The target is an HPt domain-containing protein from Clostridia: MDLNTILELKGAGVDIEGALRRFSGNSVLYEKFLKKFLTDSTFSQITKAFEGENREDALMATHTLKGVTANLGMDRLFNISSFMVDHIRADRFDEAAGAYPELEKAYKEICRILAND

The starting binder is a 126-residue nanobody: EVQLVESGGGLVQPGGSLRLSCAASGRTSYLDAMAWYRQAPGKGRELVAGIAFYIFDFYADSVKGRFTISRDNAKNTLYLQMNSLRPEDTAVYYCVASTRPGNFGIGAPPEEYDYWGQGTLVTVSS

The predicted pose of the binder on its target:
Amino acid sequence: MDLNTILELKGAGVDIEGALRRFSGNSVLYEKFLKKFLTDSTFSQITKAFEGENREDALMATHTLKGVTANLGMDRLFNISSFMVDHIRADRFDEAAGAYPELEKAYKEICRILAND
Amino acid sequence: EVQLVESGGGLVQPGGSLRLSCAASGRTSYLDAMAWYRQAPGKGRELVAGIAFYIFDFYADSVKGRFTISRDNAKNTLYLQMNSLRPEDTAVYYCVASTRPGNFGIGAPPEEYDYWGQGTLVTVSS
């Protein structure tokens, strides 16, 4: 992963050092999982679940994104998805759905950076 | 309450391939980690491969490069593609799941997996 991509990820709020500690300093493994994030279908499942107002699907997909982003150090995506999971679990689905535009913006920014590497 | 049902086991020659499937049903929303364990006759259970959140896969050294784990969230199905099979791969293969993610690269010990399938027999014999 080149230096420009590292700097852009950090500028987008990615805690690269924290994520690398979780992978025991294995930067090759971390980069492998960043590339898999680009092809992962979890975000599209979130989109479909909120478009269909499917609470159960939204909870499952949003919980998954929270776990993935926590481990990859994508702190903004983690914080937004954590908020959304908490609200779905508390039967406040519409408040979770209200955060979807912010989640989408943060997701597209990360994907743009990773796709240009 | 999660139910796991394995399929795809059978008899295969050395060098052959099999694809195991594990269908998960019930309350699957929080299956953060899934894995395949195997138990050869007269031996203990050993981790084969695991995956957390669809993305973080890990493998026992004995199968690395030959086996591929994957998970399809839309179908609630876990897969194990087994290539270049050897007689020492002969075992009952168990699908397992946990509501907590395992350790990356090592996986959780068997006690951390709350749900176990009945197993599917794989026999690799010339």
């Amino acid at each position: 992963m080149d230096l420009n991509t590292i700097l852009e990820l950090k500028g987008a709020g990615v805690d690269i050092e924290g994520a690398l500690r979780r992978f025991s300093g294995n930067s090759v493994l971390y980069e492998k999982f960043l590339k898999k994030f680009l092809t992962d279908s979890t975000f599209s499942q979130i989109t479909k679940a909120f478009e269909g107002e499917n609470r159960e699907d939204a909870l499952m997909a949003t919980h998954t994104l929270k776990g993935v982003t926590a481990n990859l150090g994508m702190d903004r995506l983690f914080n937004i998805s954590s908020f959304m999971v908490d609200h779905i679990r508390a039967d406040r689905f519409d408040e979770a759905a209200g955060a979807y535009p912010e989640l989408e913006k943060a997701y597209k920014e990360i994907c743009r950076i990773l796709a240009n590497d | 309450e999660v139910q796991l049902v394995e399929s795809g086991g059978g008899l295969v020659q050395p060098g052959g391939s099999l694809r195991l499937s594990c269908a998960a049903s019930g309350r699957t929303s929080y299956l953060d980690a899934m894995a395949w364990y195997r138990q050869a006759p007269g031996k203990g259970r050993e981790l084969v491969a695991g995956i957390a959140f669809y993305i973080f896969d890990f493998y026992a050294d004995s199968v690395k490069g030959r086996f591929t784990i994957s998970r399809d969230n839309a179908k609630n199905t876990l897969y194990l593609q087994m290539n270049s099979l050897r007689p020492e791969d002969t075992a009952v293969y168990y699908c397992v799941a946990s509501t907590r993610p395992g350790n990356f690269g090592i996986g959780a010990p068997p006690e951390e997996y709350d749900y176990w399938g009945q197993g599917t027999l794989v026999t690799v014999s010339s």

The site is mostly helical. The target's Phe23, Phe33, Val68 and Leu72 form a hydrophobic patch, accompanied by charged Lys32, Lys36 and Asp40 and polar His63, Thr64 and Asn71. Numbering runs sequentially along each chain, without an antibody scheme.

Of the nanobody's three binding loops, CDR1 starts against the target's His63, CDR2 covers the patch and lysines, and CDR3 touches Asn71. All structures and effects on binding here are a model's predictions, not measurements. Each round mutates the current lead, initially the starting design.

What do Tyr30Phe, Phe53Ser and Phe104Ile, one in each loop, do together? Predicted binding is reduced. The original rings rest on the target's His63, its Thr64/Gly67/Val68 surface and its Asn71, respectively. Smaller side chains may cover less, but the model cannot place this variant reliably.

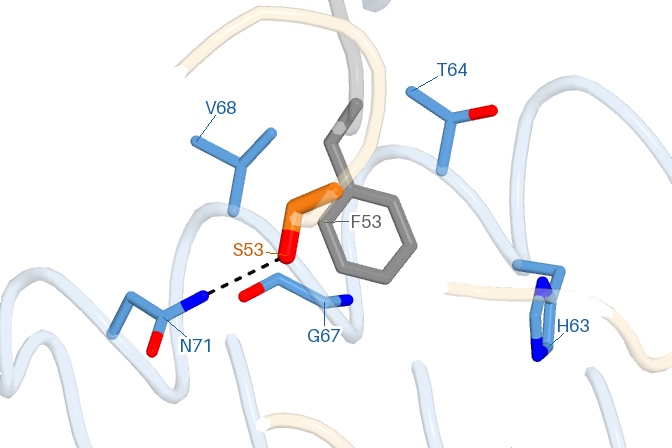
Phe53Ser, with the old side chain gray, the new one orange, and target residues including Thr64, Gly67 and Val68 blue. Dashes in these pictures mark polar contacts in a single prediction; the description keeps to bonds found in a majority of the models.

How about Phe53Ala in CDR2 with Ile106Leu in CDR3? The pair underperforms in silico. Alanine loses the target's Thr64, and although leucine reaches its Phe23, the pose shifts and binder Phe56 leaves Phe23 and Asn71.

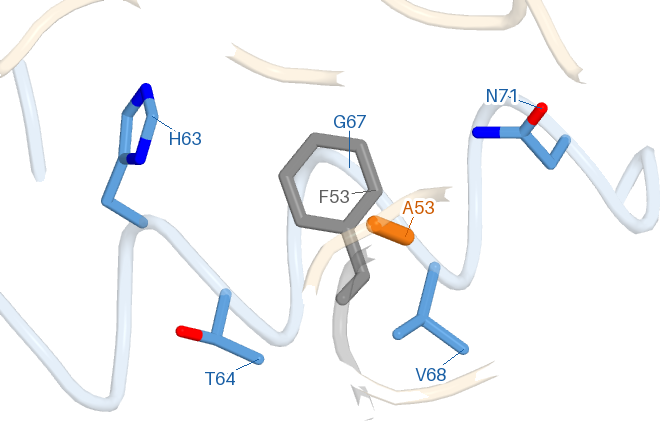
Phe53Ala beside target Thr64, Gly67 and Val68.

What happens with Asp32Pro in CDR1 and Phe104Glu in CDR3? They are predicted to boost binding greatly, giving a new lead. Proline gives up a hydrogen bond to the target's His63, but binder Tyr30 now bonds to His63, Thr64 and the Met60 backbone. Glu104 bonds to target Asn71 through its backbone, so loop positioning may matter more than the added charge.

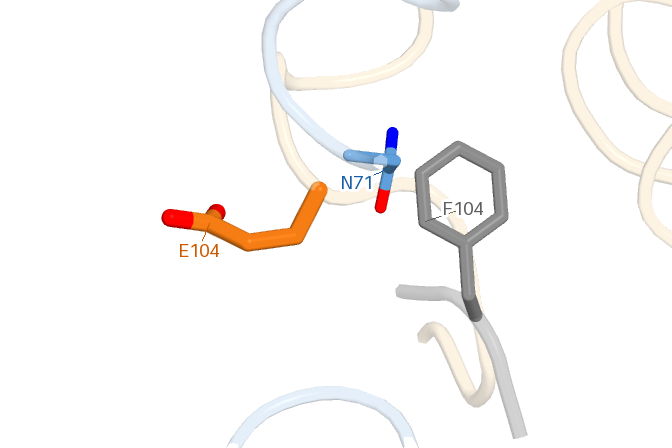
Phe104Glu near target Asn71, with the old binder laid onto the new pose.

Does Pro32Asp with Phe56Tyr help or hurt? It is expected to hurt badly. The lead's Phe56, in CDR2, nestles into the hydrophobic patch, where a hydroxyl could be awkward, though no dependable pose emerges to support that idea.

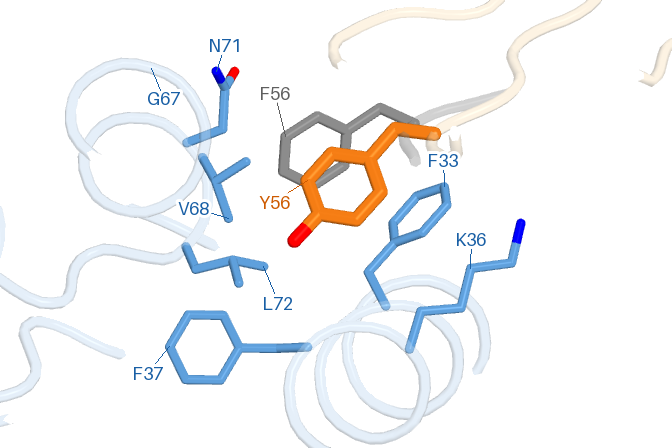
Phe56Tyr overlaid on the earlier pose, near target Phe33, Val68 and Leu72.

And Tyr30Phe with Phe56Leu? Predicted binding falls sharply, and the placement is uncertain. Phenylalanine lacks Tyr30's hydrogen-bonding hydroxyl, while leucine probably fills the target's patch less fully than a ring.

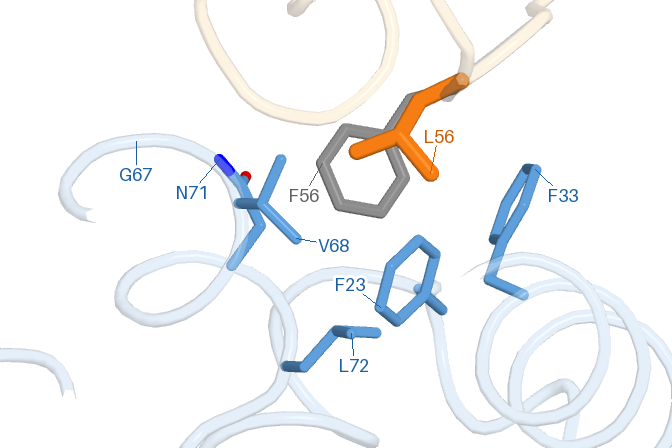
Phe56Leu overlaid on the earlier pose, near target Phe23, Phe33 and Leu72.

What comes of two CDR2 glycines, Phe53Gly and Asp57Gly? The variant is less likely to bind, by the model. It adopts a different pose, without the ring on target Gly67 or the salt bridges to Lys32 and Lys36. Glycines may also loosen the loop.

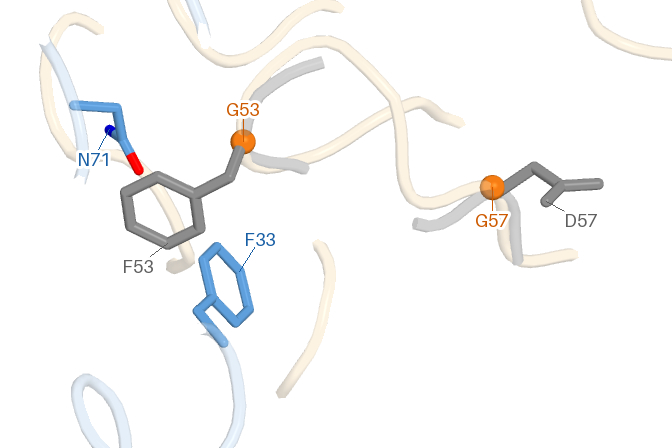
Phe53Gly and Asp57Gly near target Phe33 and Asn71, with the old binder laid onto the new pose.

How do Tyr30Phe and Asp57Glu fare? They underperform by a wide margin in silico. Glutamate keeps both salt bridges, but Phe30 trades tyrosine's hydrogen bonds for packing around target Met60 and Ala61. The binder's Ile55 and Glu104 also lose their backbone bonds to the target, so preserving charge is evidently not enough.

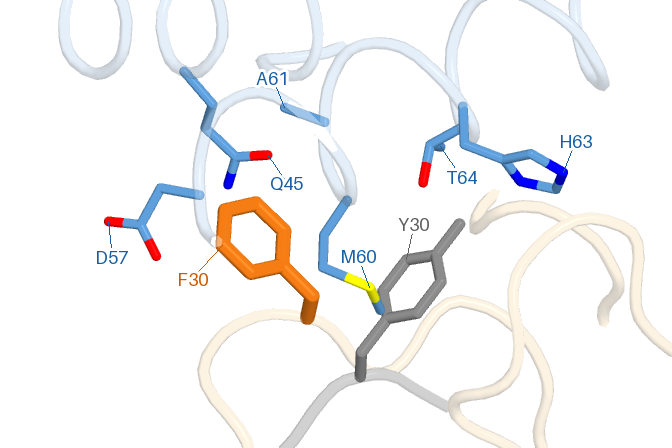
Tyr30Phe among target Met60, Ala61, His63 and Thr64.

What about Leu31Ile, Phe53Ala and Ile106Val, spread across the loops? Predicted binding is greatly reduced, with no trustworthy pose. In the lead, Leu31 makes no steady contact, while Phe53 and Ile106 touch target Gly67 and Phe23. Shortening those two plausibly removes useful packing.

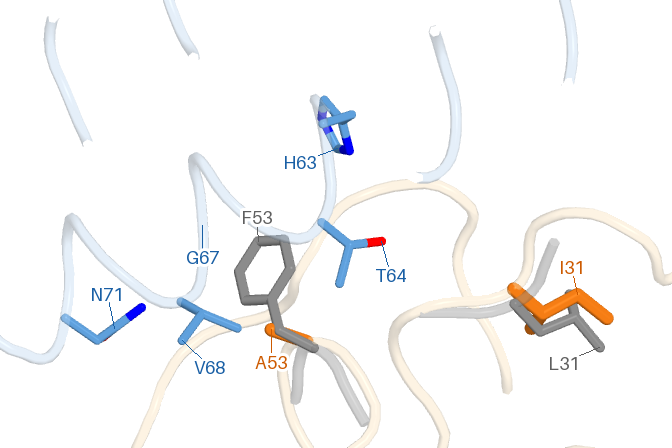
Phe53Ala and Leu31Ile overlaid on the earlier pose, near target His63, Thr64 and Gly67.

Where do Tyr30Ile and Ile55Thr take the design? The model finds it far less likely to bind and cannot settle its position. Isoleucine cannot reproduce Tyr30's side-chain hydrogen bonds, and threonine offers less hydrocarbon where CDR2's Ile55 leans on target Lys36 and Val68.

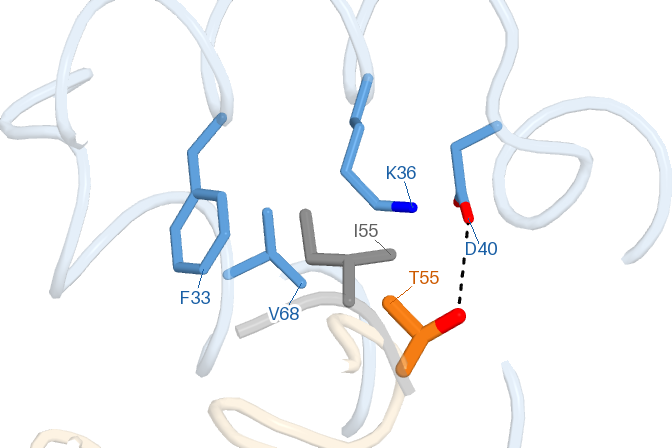
Ile55Thr near target Phe33, Lys36, Asp40 and Val68.

What if Tyr30Phe comes with Ile55Met? This is predicted to diminish binding severely. Methionine retains the contacts with target Lys36 and Val68 and adds Asp40. The likelier cost is the loss of hydrogen bonds from binder positions 30 and 104.

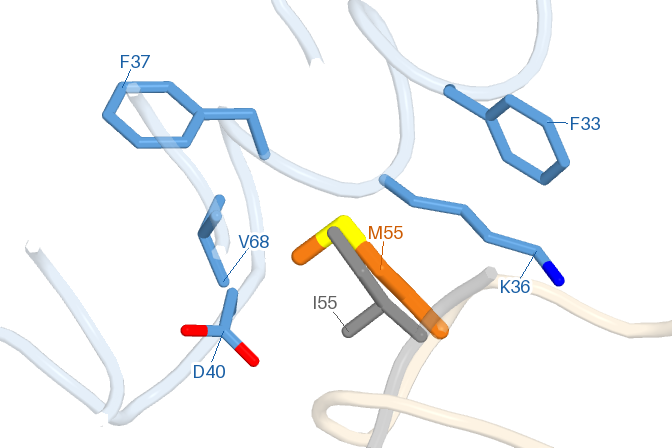
Ile55Met beside target Lys36, Asp40 and Val68.

How does Phe56Asn combine with Asn103Glu in CDR3? The pair is expected to hurt considerably, and no clear pose results. A small polar group replaces the ring in the target's hydrophobic patch, and changing Asn103 may disturb its backbone bond to target Asn71.

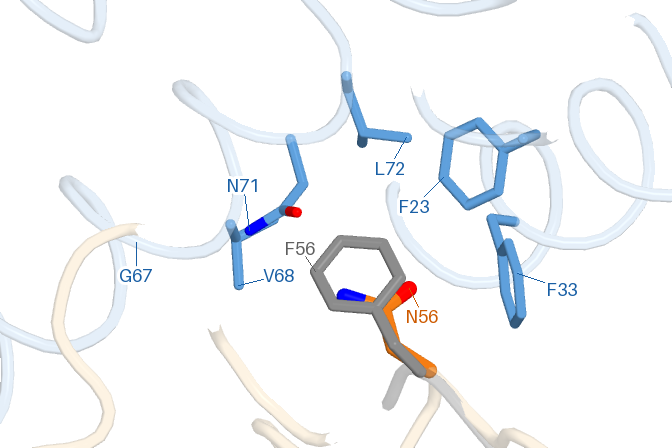
Phe56Asn overlaid on the earlier pose, near target Phe23, Phe33 and Val68.

What follows from Phe56Tyr with Glu104Phe? Predicted binding is improved, and this becomes the current lead. The pose shifts so that Phe104 takes over Phe56's contacts with the target's Phe23, Phe33, Val68, Asn71 and Leu72. Tyr56 lies against Phe33, Lys36 and Val68 and hydrogen-bonds to Asp40. Unlike in round four, another ring fills the patch, which may free tyrosine to reach a polar partner.

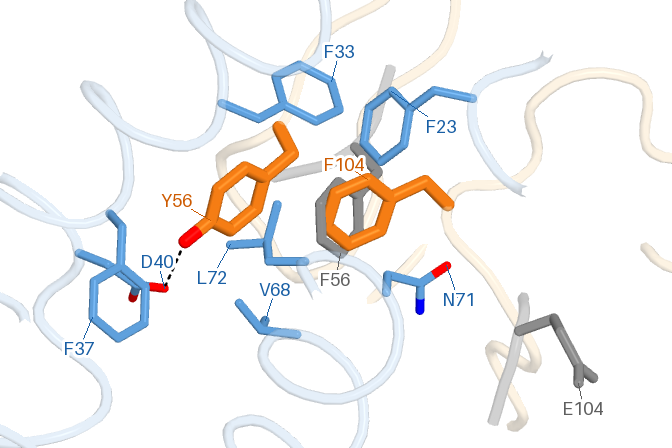
Phe56Tyr and Glu104Phe with target Phe23, Phe33, Asp40 and Val68.

What is the effect of Pro32Asp plus Pro101Ala and Ala108Val in CDR3? The trio outperforms the current lead in silico and is carried forward. Asp32 hydrogen-bonds to target His63 in place of Tyr30, while Val108 makes no steady contact. The backbones of binder Ala101 and Asn103 bond to target Asn71, and Asn103 also engages Arg22. Removing proline frees a backbone NH and may let CDR3 fit more closely, though no mutation is tested alone.

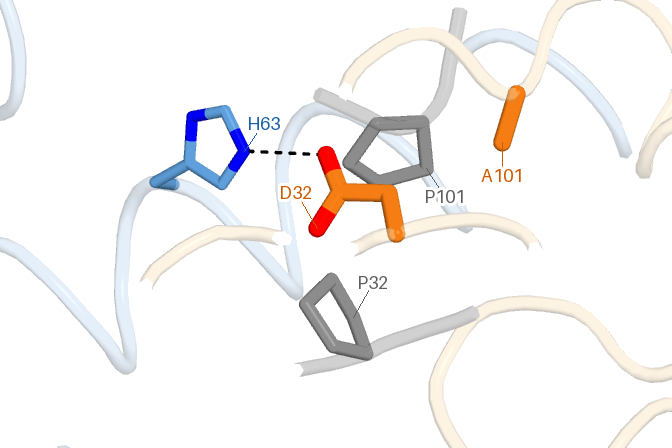
Pro101Ala and Pro32Asp, shown with target His63.

How do Phe53Trp and Gly102Met perform? Predicted binding drops steeply, leaving no reliable pose. Tryptophan may be too bulky where Phe53 lies over target Gly67. CDR3's Gly102 only grazes target Asn71, but its flexibility could matter.

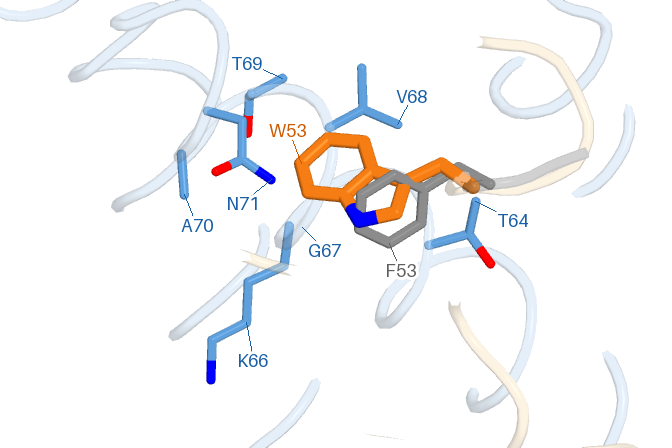
Phe53Trp overlaid on the earlier pose, near target Thr64, Gly67 and Val68.

And Tyr30Phe, Tyr56Leu and Asn103Pro together? They are expected to hurt greatly. Phe30 still touches the target's His63, but Leu56 loses the Asp40 hydrogen bond and Pro103 loses those to Arg22 and Asn71. Binder Ala101 also lets go of Asn71, suggesting a wider disturbance of CDR3.

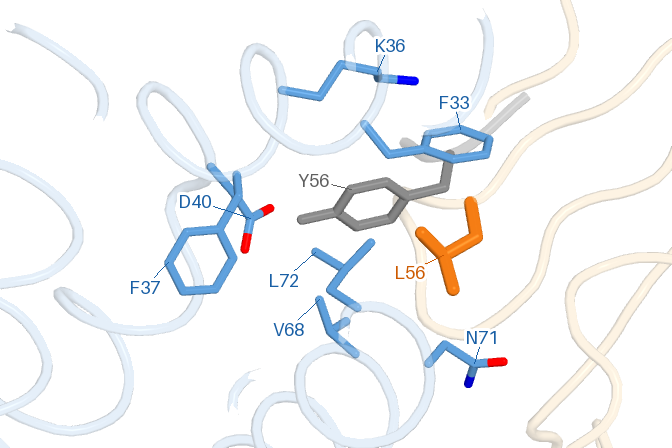
Tyr56Leu near target Phe33, Asp40 and Asn71.

What do Phe53Tyr, Ile55Ser and Tyr56Glu, all in CDR2, bring? The variant is much less likely to bind, by the model. In a different pose, Tyr53 gains hydrogen bonds around target Lys36, Thr39 and Asp40, but Ser55 merely brushes Phe33 and Glu56 moves to Leu29. The new bonds apparently cannot replace the old packing.

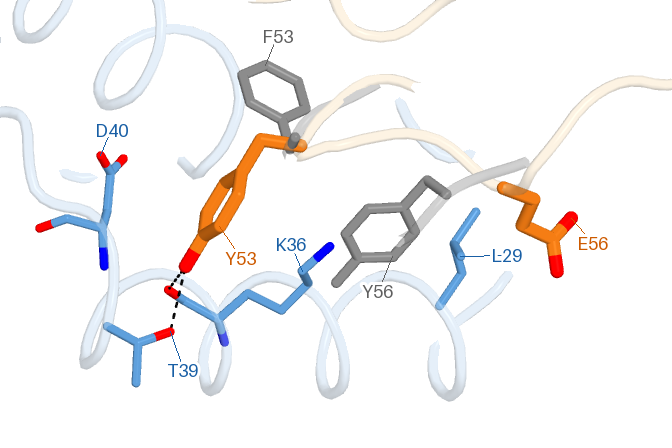
Phe53Tyr and Tyr56Glu near target Leu29, Lys36, Thr39 and Asp40, with the old binder laid onto the new pose.

How does the model rate Asp32Gln, Tyr56His and Phe104Leu? It predicts greatly diminished binding and offers no firm placement. Both side chains covering the target's patch shrink, and the partner of its His63 changes, so any of the three could contribute.

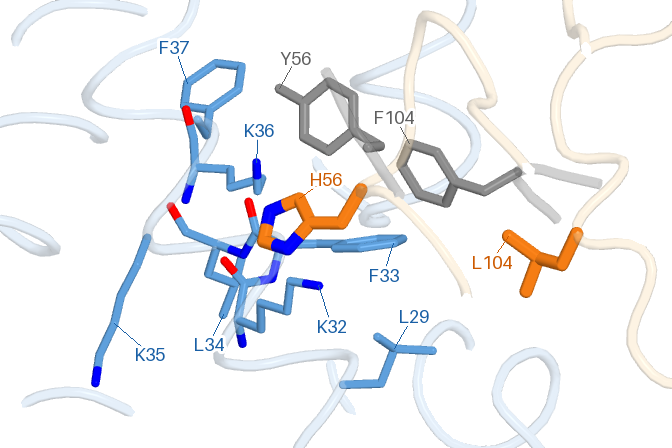
Tyr56His and Phe104Leu overlaid on the earlier pose, near target Leu29, Phe33 and Lys36.

What about Phe53Gly with Gly102Gln? The pair underperforms heavily in silico. Glutamine reaches the target's Arg22, but glycine only skims Thr64 and Val68, where the ring lay. Binder Tyr30 also leaves target Met60 and His63, hinting that Phe53 helps position CDR1.

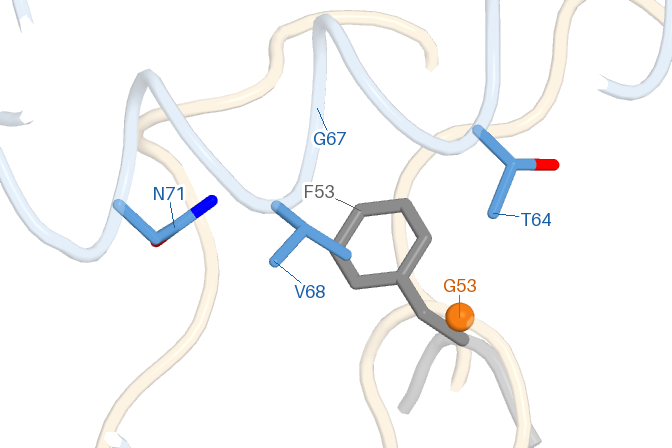
Phe53Gly beside target Thr64, Gly67 and Val68.

The best design overall comes from round thirteen: EVQLVESGGGLVQPGGSLRLSCAASGRTSYLDAMAWYRQAPGKGRELVAGIAFYIYDFYADSVKGRFTISRDNAKNTLYLQMNSLRPEDTAVYYCVASTRAGNFGIGVPPEEYDYWGQGTLVTVSS

It differs from the start by Phe56Tyr, Pro101Ala and Ala108Val, since positions 32 and 104 have returned to their original residues. Its predicted binding is far better, and the model is confident in its interface.

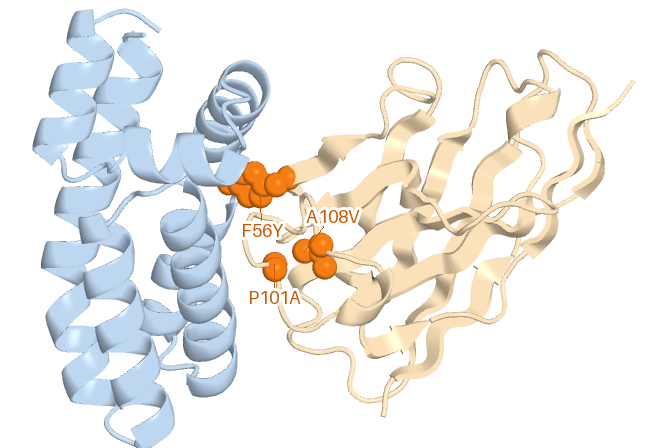
The final complex, with the target pale blue, the binder pale orange, and side chains that differ from the start as orange spheres.

For this target, the predictions favor an aromatic core with polar partners around it. Binder Phe104 fills the hydrophobic patch, flanked by Ile106, while Tyr56 shares the patch and bonds to target Asp40. Phe53 lies over target Gly67, whose lack of a side chain leaves room for a flat ring.

Around that core, the model favors Tyr30 and Asp32 at the target's His63, hydrophobic Ile55 against its Lys36, and acidic Asp57 paired with its Lys32 and Lys36. In CDR3, Ala101 and Asn103 offer backbone hydrogen bonds to target Asn71.

The predictions argue against shrinking or enlarging Phe53, removing Tyr30's hydroxyl, putting small or nonaromatic residues at 56, replacing Gly102, or placing proline at 101 or 103. Because every round combines mutations, these preferences are inferences, and position 56 shows how much a side chain's value can depend on the rest of the design.